# Mutational analysis of a nanobody designed against an MGMT family protein

The target was an MGMT family protein.

Target sequence: MAKSPFFARIKADVLSIVANIPEGEVVTFRDIGAHLDVMPRHVAYILKMLDAEERAAFPAGRVVASDAAALDVARLPHGVPRQSGPANAPIARK

Starting nanobody, numbered sequentially along the chain: QVQLVESGGGSAQPGGSLRLSCAVSGSISGIDSVGWFRQAPGKQRELVARIYRPGGNTNYADSVKGRFTISRDNGWNTVYLQSNSLKPEDSAVYYCNVKEWDRSGDSLDEYWGQGTQVTVSS

In silico complex, binder last:
Amino acid sequence: MAKSPFFARIKADVLSIVANIPEGEVVTFRDIGAHLDVMPRHVAYILKMLDAEERAAFPAGRVVASDAAALDVARLPHGVPRQSGPANAPIARK
Amino acid sequence: QVQLVESGGGSAQPGGSLRLSCAVSGSISGIDSVGWFRQAPGKQRELVARIYRPGGNTNYADSVKGRFTISRDNGWNTVYLQSNSLKPEDSAVYYCNVKEWDRSGDSLDEYWGQGTQVTVSS
């Protein structure tokens, strides 16, 4: 995946969300992607490419592909505004 | 252009404390993280602690966990390393390190201070 100005911002937002996942809990790649209006595979890529220091600092292992008990990203105290949605593109054609 | 000025080094007795400061000037909106590294004579430079702007998350070397605390002011103008329960093996030159995204967002640039000496008597 190519990096861009949006990459740095999206990475920072992903890490802010991940930082707020409580120990013993998980969220899904899909829910993070939905919150940030990016594909779940972009979230997975960002987390896969973390270096050793970043992995020690951020609990990336709490992001999973699926889990019935996964927490809702929107309810975590990360402070990242929801970026997705028809509310922000009311005129856009499908 | 990020510029770094370390201060707060000096001599301490075993069990003592020092607080190191790193004054950071330049683009604050691009800062990814700030870290402290140290290098003792004849040894490789090693990470001591790093604080990340996303989430405020931290990483510590095992050798300093529970003794050292990295922190920053609200504006990321100054980053601190509170170094408690000092041991002779903590003696080293301590360097501030800033990682900042370039304008394109493609890569992280690293900036290093000139270092400040910490000496803990044996």
């Amino acid at each position: 995946m190519a990096k861009s100005p949006f990459f740095a911002r999206i990475k920072a937002d992903v890490l802010s969300i991940v930082a707020n996942i409580p120990e013993g809990e998980v969220v899904t790649f899909r829910d993070i992607g939905a919150h940030l209006d990016v594909m779940p595979r972009h979230v997975a890529y960002i987390l896969k490419m973390l270096d050793a220091e970043e992995r020690a600092a951020f609990p990336a292992g709490r992001v999973v592909a699926s889990d019935a008990a996964a927490l809702d990203v929107a309810r975590l105290p990360h402070g990242v505004p929801r970026q997705s949605g028809p509310a922000n593109a009311p005129i856009a054609r499908k | 252009q990020v510029q770094l000025v370390e201060s707060g080094g000096g001599s301490a007795q075993p069990g003592g404390s020092l607080r190191l400061s790193c004054a950071v000037s330049g683009s604050i909106s691009g800062i990814d993280s700030v870290g402290w590294f140290r290098q003792a004579p004849g040894k490789q430079r090693e990470l001591v602690a790093r604080i990340y702007r996303p989430g405020g998350n931290t990483n510590y070397a095992d050798s300093v966990k529970g003794r050292f605390t990295i922190s920053r002011d609200n504006g990321w103008n100054t980053v601190y390393l509170q170094s408690n329960s000092l041991k002779p093996e903590d003696s080293a030159v301590y360097y501030c390190n800033v990682k900042e995204w370039d304008r394109s967002g493609d890569s992280l640039d690293e900036y290093w201070g000139q270092g400040t000496q910490v000496t803990v008597s044996s």

All structures were computed rather than measured, and every statement about binding is a prediction drawn from a modelled interface.

## 1. Arginine at position 52

With arginine in place of Tyr52 in CDR2, the nanobody was predicted to bind far worse than the parent sequence, initially the starting design. The tyrosine had lain against target Glu54, Ala57 and Phe58 and hydrogen-bonded to the Glu54 backbone. The variant could not be placed reliably, which suggested that a flexible cation was a poor substitute for the ring, even beside a glutamate.

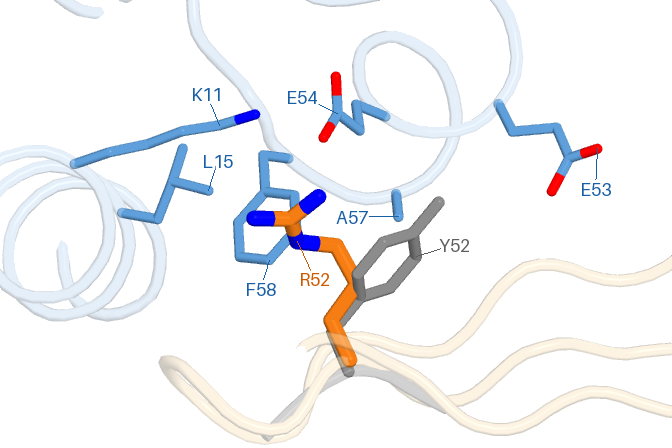
Arginine in place of Tyr52, overlaid on the parent pose near target Glu54, Ala57 and Phe58, with the old side chain gray, the new one orange and target residues blue. The close-ups each come from a single predicted structure, whose polar contacts are dashed; the text goes by what most predictions agree on, which may be fewer bonds.

## 2. Aspartate at position 50 and asparagine at position 104

Aspartate in place of Arg50 (CDR2), together with asparagine in place of Ser104 (CDR3), sent computed binding sharply down. Arg50 had formed a salt bridge with target Glu53, whereas Ser104 only grazed Ser4 and Pro5. No dependable pose emerged. Charge reversal beside Glu53 was a plausible cause, but the two mutations could not be separated.

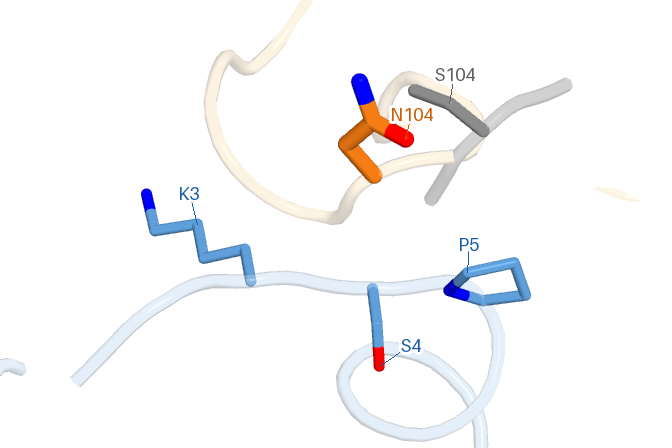
Asparagine in place of Ser104, overlaid on the parent pose near target Lys3, Ser4 and Pro5.

## 3. Arginine at position 105

Arginine in place of Gly105 in CDR3 was predicted to be harmful. The glycine had made only glancing contact with target Ser4, Pro5, Phe7 and Ala8. The variant's position was uncertain, though so close an approach may have left little room for a side chain.

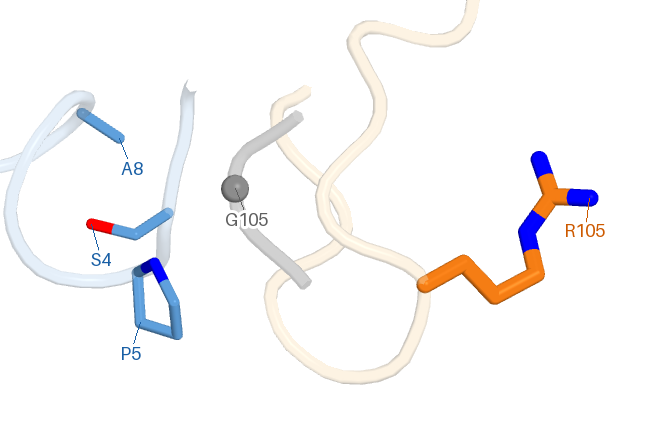
Arginine in place of Gly105, overlaid on the parent pose near target Ser4, Pro5 and Ala8.

## 4. Glutamate at position 105

Glutamate in place of Gly105 made the modelled interaction much weaker, again without a trustworthy pose. Since both charges had fared poorly, the sign of the charge was unlikely to be the main difficulty.

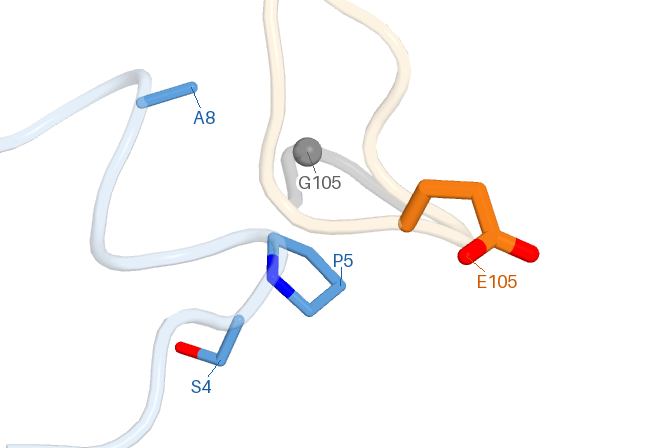
Glutamate in place of Gly105, overlaid on the parent pose near target Ser4, Pro5 and Ala8.

## 5. Serine at position 105

Serine in place of Gly105 underperformed badly in silico and left the binding mode unresolved. That a small, neutral residue was also disfavored pointed to a need for glycine itself, perhaps for its backbone freedom.

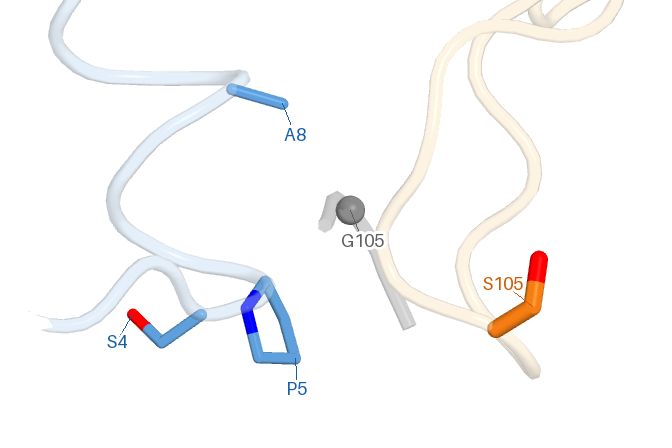
Serine in place of Gly105, overlaid on the parent pose near target Ser4, Pro5 and Ala8.

## 6. Leucine at position 59

With leucine in place of Asn59 in CDR2, computed binding rose substantially. The asparagine had touched target Ala57, whereas leucine rested against Glu53 and Ala56 on the same helix. A nonpolar side chain probably suited the alanine methyl group and the aliphatic stem of the glutamate. The gain came although binder Tyr52 lost its hydrogen bond and binder Asn57 its packing against Ala57. This variant became the parent sequence.

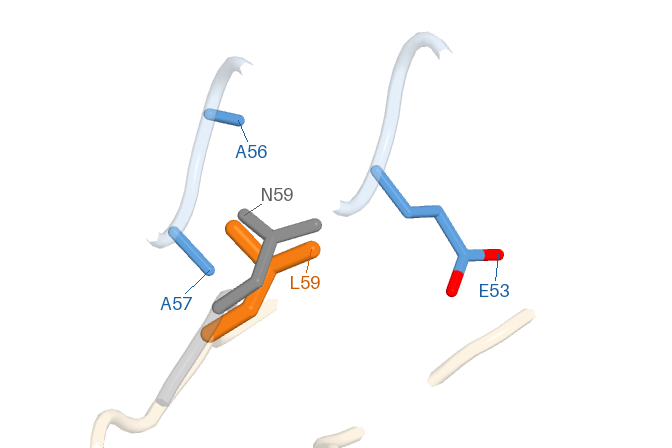
Leucine in place of Asn59, with target Glu53, Ala56 and Ala57.

## 7. Serine at position 50

Serine in place of Arg50 was predicted to bind far worse, and no convincing complex was obtained. Serine is short and uncharged, so it could not reproduce the salt bridge to target Glu53. Made alone, this mutation showed that losing the arginine was enough for a large predicted decline.

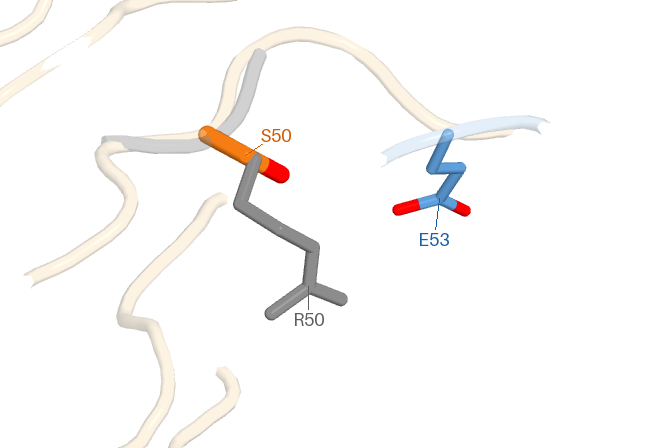
Serine in place of Arg50, overlaid on the parent pose near target Glu53.

## 8. Glutamine at position 55

Glutamine in place of Gly55 in CDR2 weakened the modelled interaction greatly. Glycine had merely brushed target Ser16 and Ala19, while glutamine hydrogen-bonded to the Ala12 backbone and packed against Leu15, Ser16 and Phe58. These added contacts did not explain the outcome; the loop may have depended on glycine for its shape.

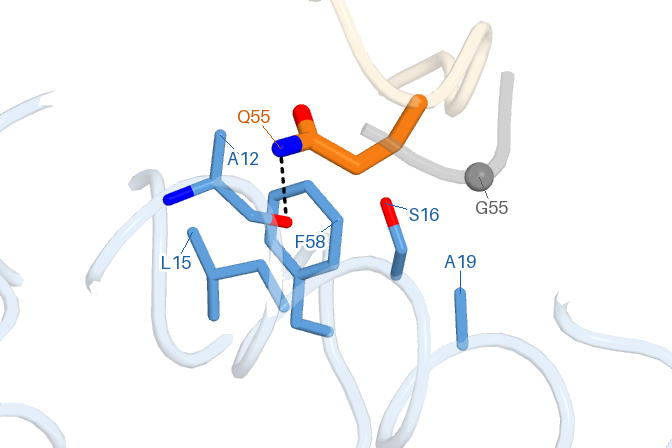
Glutamine in place of Gly55, with target Ala12, Leu15, Ser16 and Phe58.

## 9. Histidine at position 50

Histidine in place of Arg50 was predicted to be very harmful, and the variant had no credible placement. Histidine is shorter than arginine and mostly uncharged at neutral pH. Pairing with target Glu53 therefore appeared to require reach and a stable positive charge.

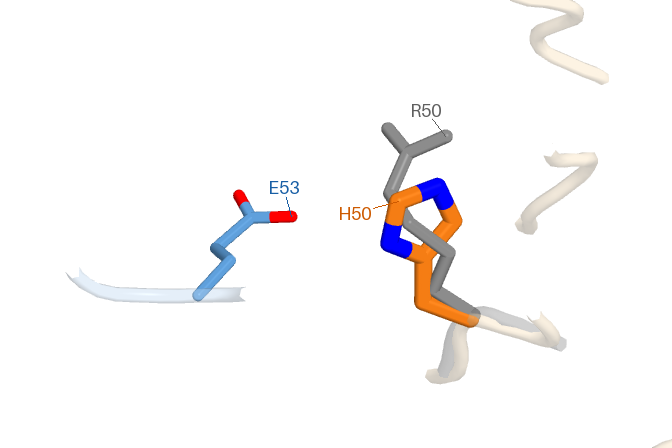
Histidine in place of Arg50, overlaid on the parent pose near target Glu53.

## 10. Glutamate at position 52

Computed binding fell steeply with glutamate in place of Tyr52. The nanobody adopted a different pose, in which the glutamate formed a salt bridge with target Lys48. That ion pair apparently could not make up for the ring's packing against Glu54, Ala57 and Phe58.

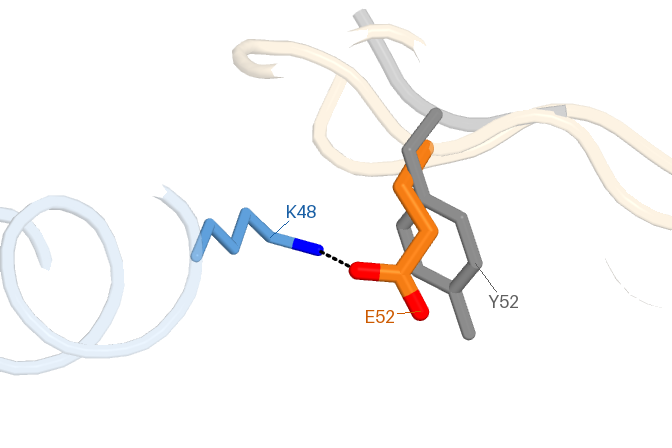
Glutamate in place of Tyr52 near target Lys48, with the parent overlaid on the new pose.

## 11. Methionine at position 59

Methionine in place of Leu59 outperformed the parent sequence in silico. It kept the contacts with target Glu53 and Ala56 and also reached Ala57. Binder Tyr52 regained its hydrogen bond to the Glu54 backbone, and binder Asn57 its packing against Ala57. The flexible, unbranched chain seemed to cover the helix while letting its neighbors settle, and it was carried forward.

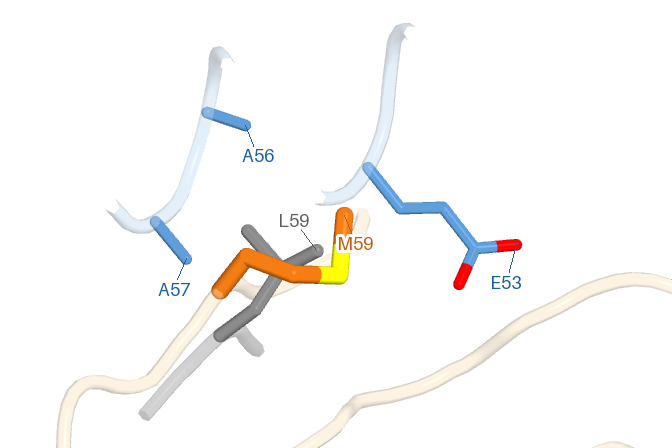
Methionine in place of Leu59, with target Glu53, Ala56 and Ala57.

## 12. Aspartate at position 52

With aspartate in place of Tyr52, the design was predicted to bind much worse. As with glutamate, the pose changed and the acid paired with target Lys48, abandoning the tyrosine's packing and hydrogen bond. A carboxylate was presumably ill suited to the original site, which lay beside the acidic Glu54 and the nonpolar Phe58.

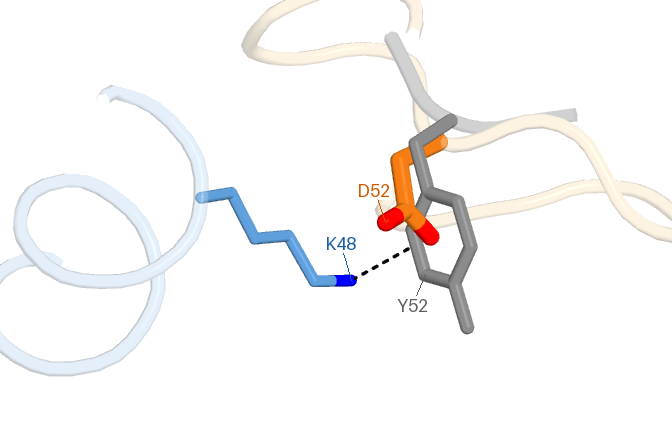
Aspartate in place of Tyr52 near target Lys48, with the parent overlaid on the new pose.

## 13. Isoleucine at position 57

Isoleucine in place of Asn57 in CDR2 made the modelled interaction far weaker. The asparagine had packed against target Ala19, Ala57 and Phe58 and hydrogen-bonded to the Ala57 backbone. Isoleucine met Leu15, Ser16 and Phe58 in an altered pose. Its side chain cannot form hydrogen bonds, so a polar anchor had probably been lost.

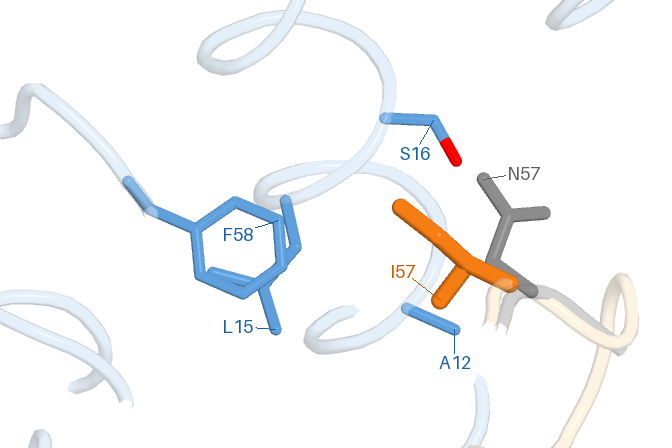
Isoleucine in place of Asn57 near target Leu15, Ser16 and Phe58, with the parent overlaid on the new pose.

## 14. Leucine at position 52

Leucine in place of Tyr52 underperformed by a wide margin in silico and yielded no reliable pose. Hydrophobicity alone was apparently insufficient: the surface formed by target Glu54, Ala57 and Phe58 seemed to call for a flat aromatic ring.

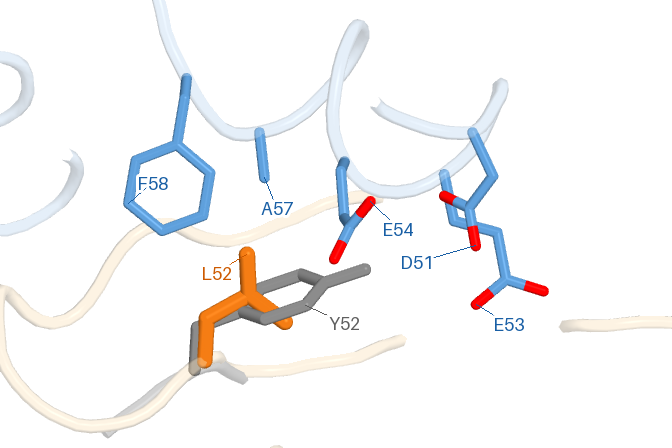
Leucine in place of Tyr52, overlaid on the parent pose near target Glu54, Ala57 and Phe58.

## 15. Valine at position 57

Valine in place of Asn57 lowered computed binding, though less severely than isoleucine had. The pose again shifted, bringing the residue against target Leu15, Ser16 and Phe58. Both branched hydrocarbons lacked the hydrogen bond to the Ala57 backbone, supporting a role for the asparagine's amide.

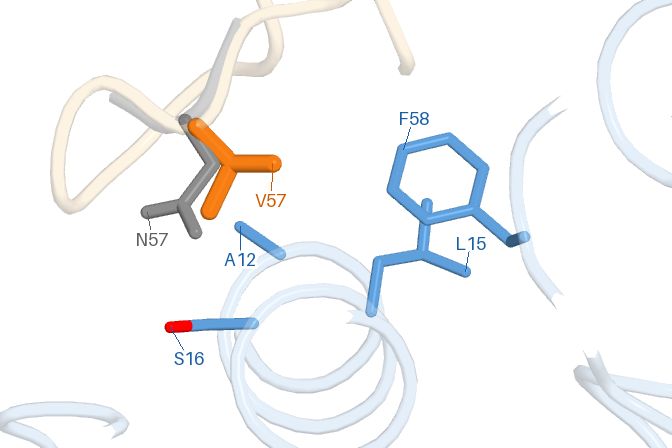
Valine in place of Asn57 near target Leu15, Ser16 and Phe58, with the parent overlaid on the new pose.

## 16. Phenylalanine at position 52 and serine at position 106

Phenylalanine in place of Tyr52, combined with serine in place of Asp106 in CDR3, was predicted to bind better. Phenylalanine gave up the hydrogen bond but kept the packing against target Glu54, Ala57 and Phe58 and added Glu53. Serine lay against Lys3, where the aspartate had made a backbone hydrogen bond.

Elsewhere, binder Lys99 recovered a salt bridge with target Asp51 seen in the starting design, and binder Gly105 formed a backbone-to-backbone hydrogen bond with Ala8. Neither mutation could be credited alone, although the tyrosine hydroxyl appeared dispensable in this combination. Both entered the parent sequence.

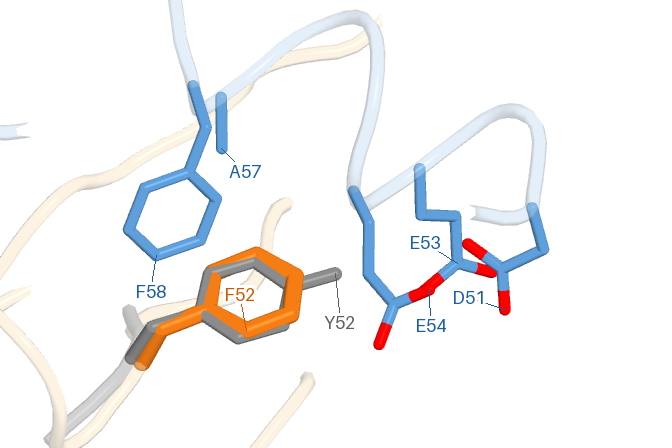
Phenylalanine in place of Tyr52, with target Glu53, Glu54, Ala57 and Phe58.

## 17. Tryptophan at position 105

Tryptophan in place of Gly105 was predicted to be strongly harmful. It packed against target Pro5 and Ala8, but the backbone hydrogen bond to Ala8 disappeared, as did the contact of binder Trp101 with Phe7. In keeping with the other substitutions here, a side chain seemed to prevent CDR3 from lying close to the target.

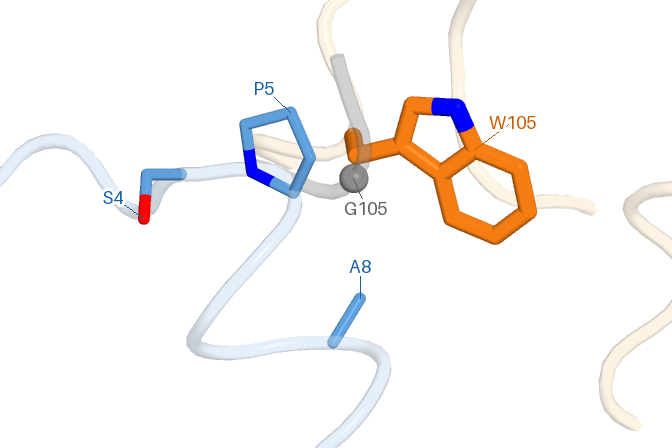
Tryptophan in place of Gly105, with target Ser4, Pro5 and Ala8.

## 18. Histidine at position 54

With histidine in place of Pro54 in CDR2, computed binding dropped markedly. Both residues packed against target Ala12, Leu15 and Phe58, so the contacts offered no explanation. Proline may have stiffened the loop or better matched this nonpolar patch.

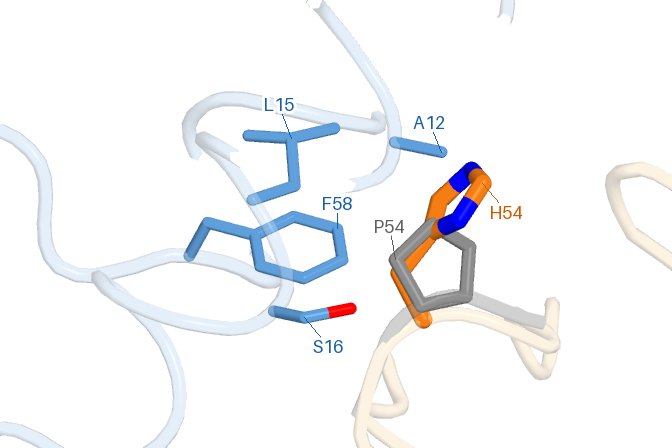
Histidine in place of Pro54, with target Ala12, Leu15 and Phe58.

## What the predictions favor at this target

The best design, from round 16, carried phenylalanine in place of Tyr52, methionine in place of Asn59 and serine in place of Asp106. It was predicted to bind far better than the starting nanobody, and its interface was modelled with confidence.

Final sequence: QVQLVESGGGSAQPGGSLRLSCAVSGSISGIDSVGWFRQAPGKQRELVARIFRPGGNTMYADSVKGRFTISRDNGWNTVYLQSNSLKPEDSAVYYCNVKEWDRSGSSLDEYWGQGTQVTVSS

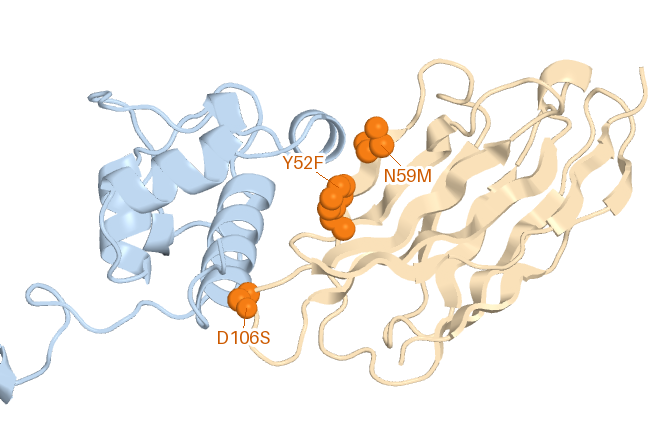
The final complex, with the target pale blue, the nanobody pale orange and the side chains that differ from the start as orange spheres.

The predictions favored a CDR2 fitted to the target surface from Glu53 to Phe58. On the binder, this meant arginine at 50 to pair with Glu53, an aromatic ring at 52, proline at 54 against the nonpolar patch, and glycine at 55. Asparagine at 57 bonded to the Ala57 backbone, and a flexible nonpolar residue at 59 covered Glu53, Ala56 and Ala57. In CDR3, glycine was preferred at 105, beside target Ala8. Binder Leu47 on Glu53, Lys99 on Asp51 and Trp101 on Phe7 and Ala8 also formed part of the interface but were never varied.

The models argued against removing the positive charge at 50, placing charged or aliphatic residues at 52, putting branched hydrocarbons at 57, or replacing the proline and the two glycines. New contacts were a poor guide when they came with a shifted pose or the loss of a glycine.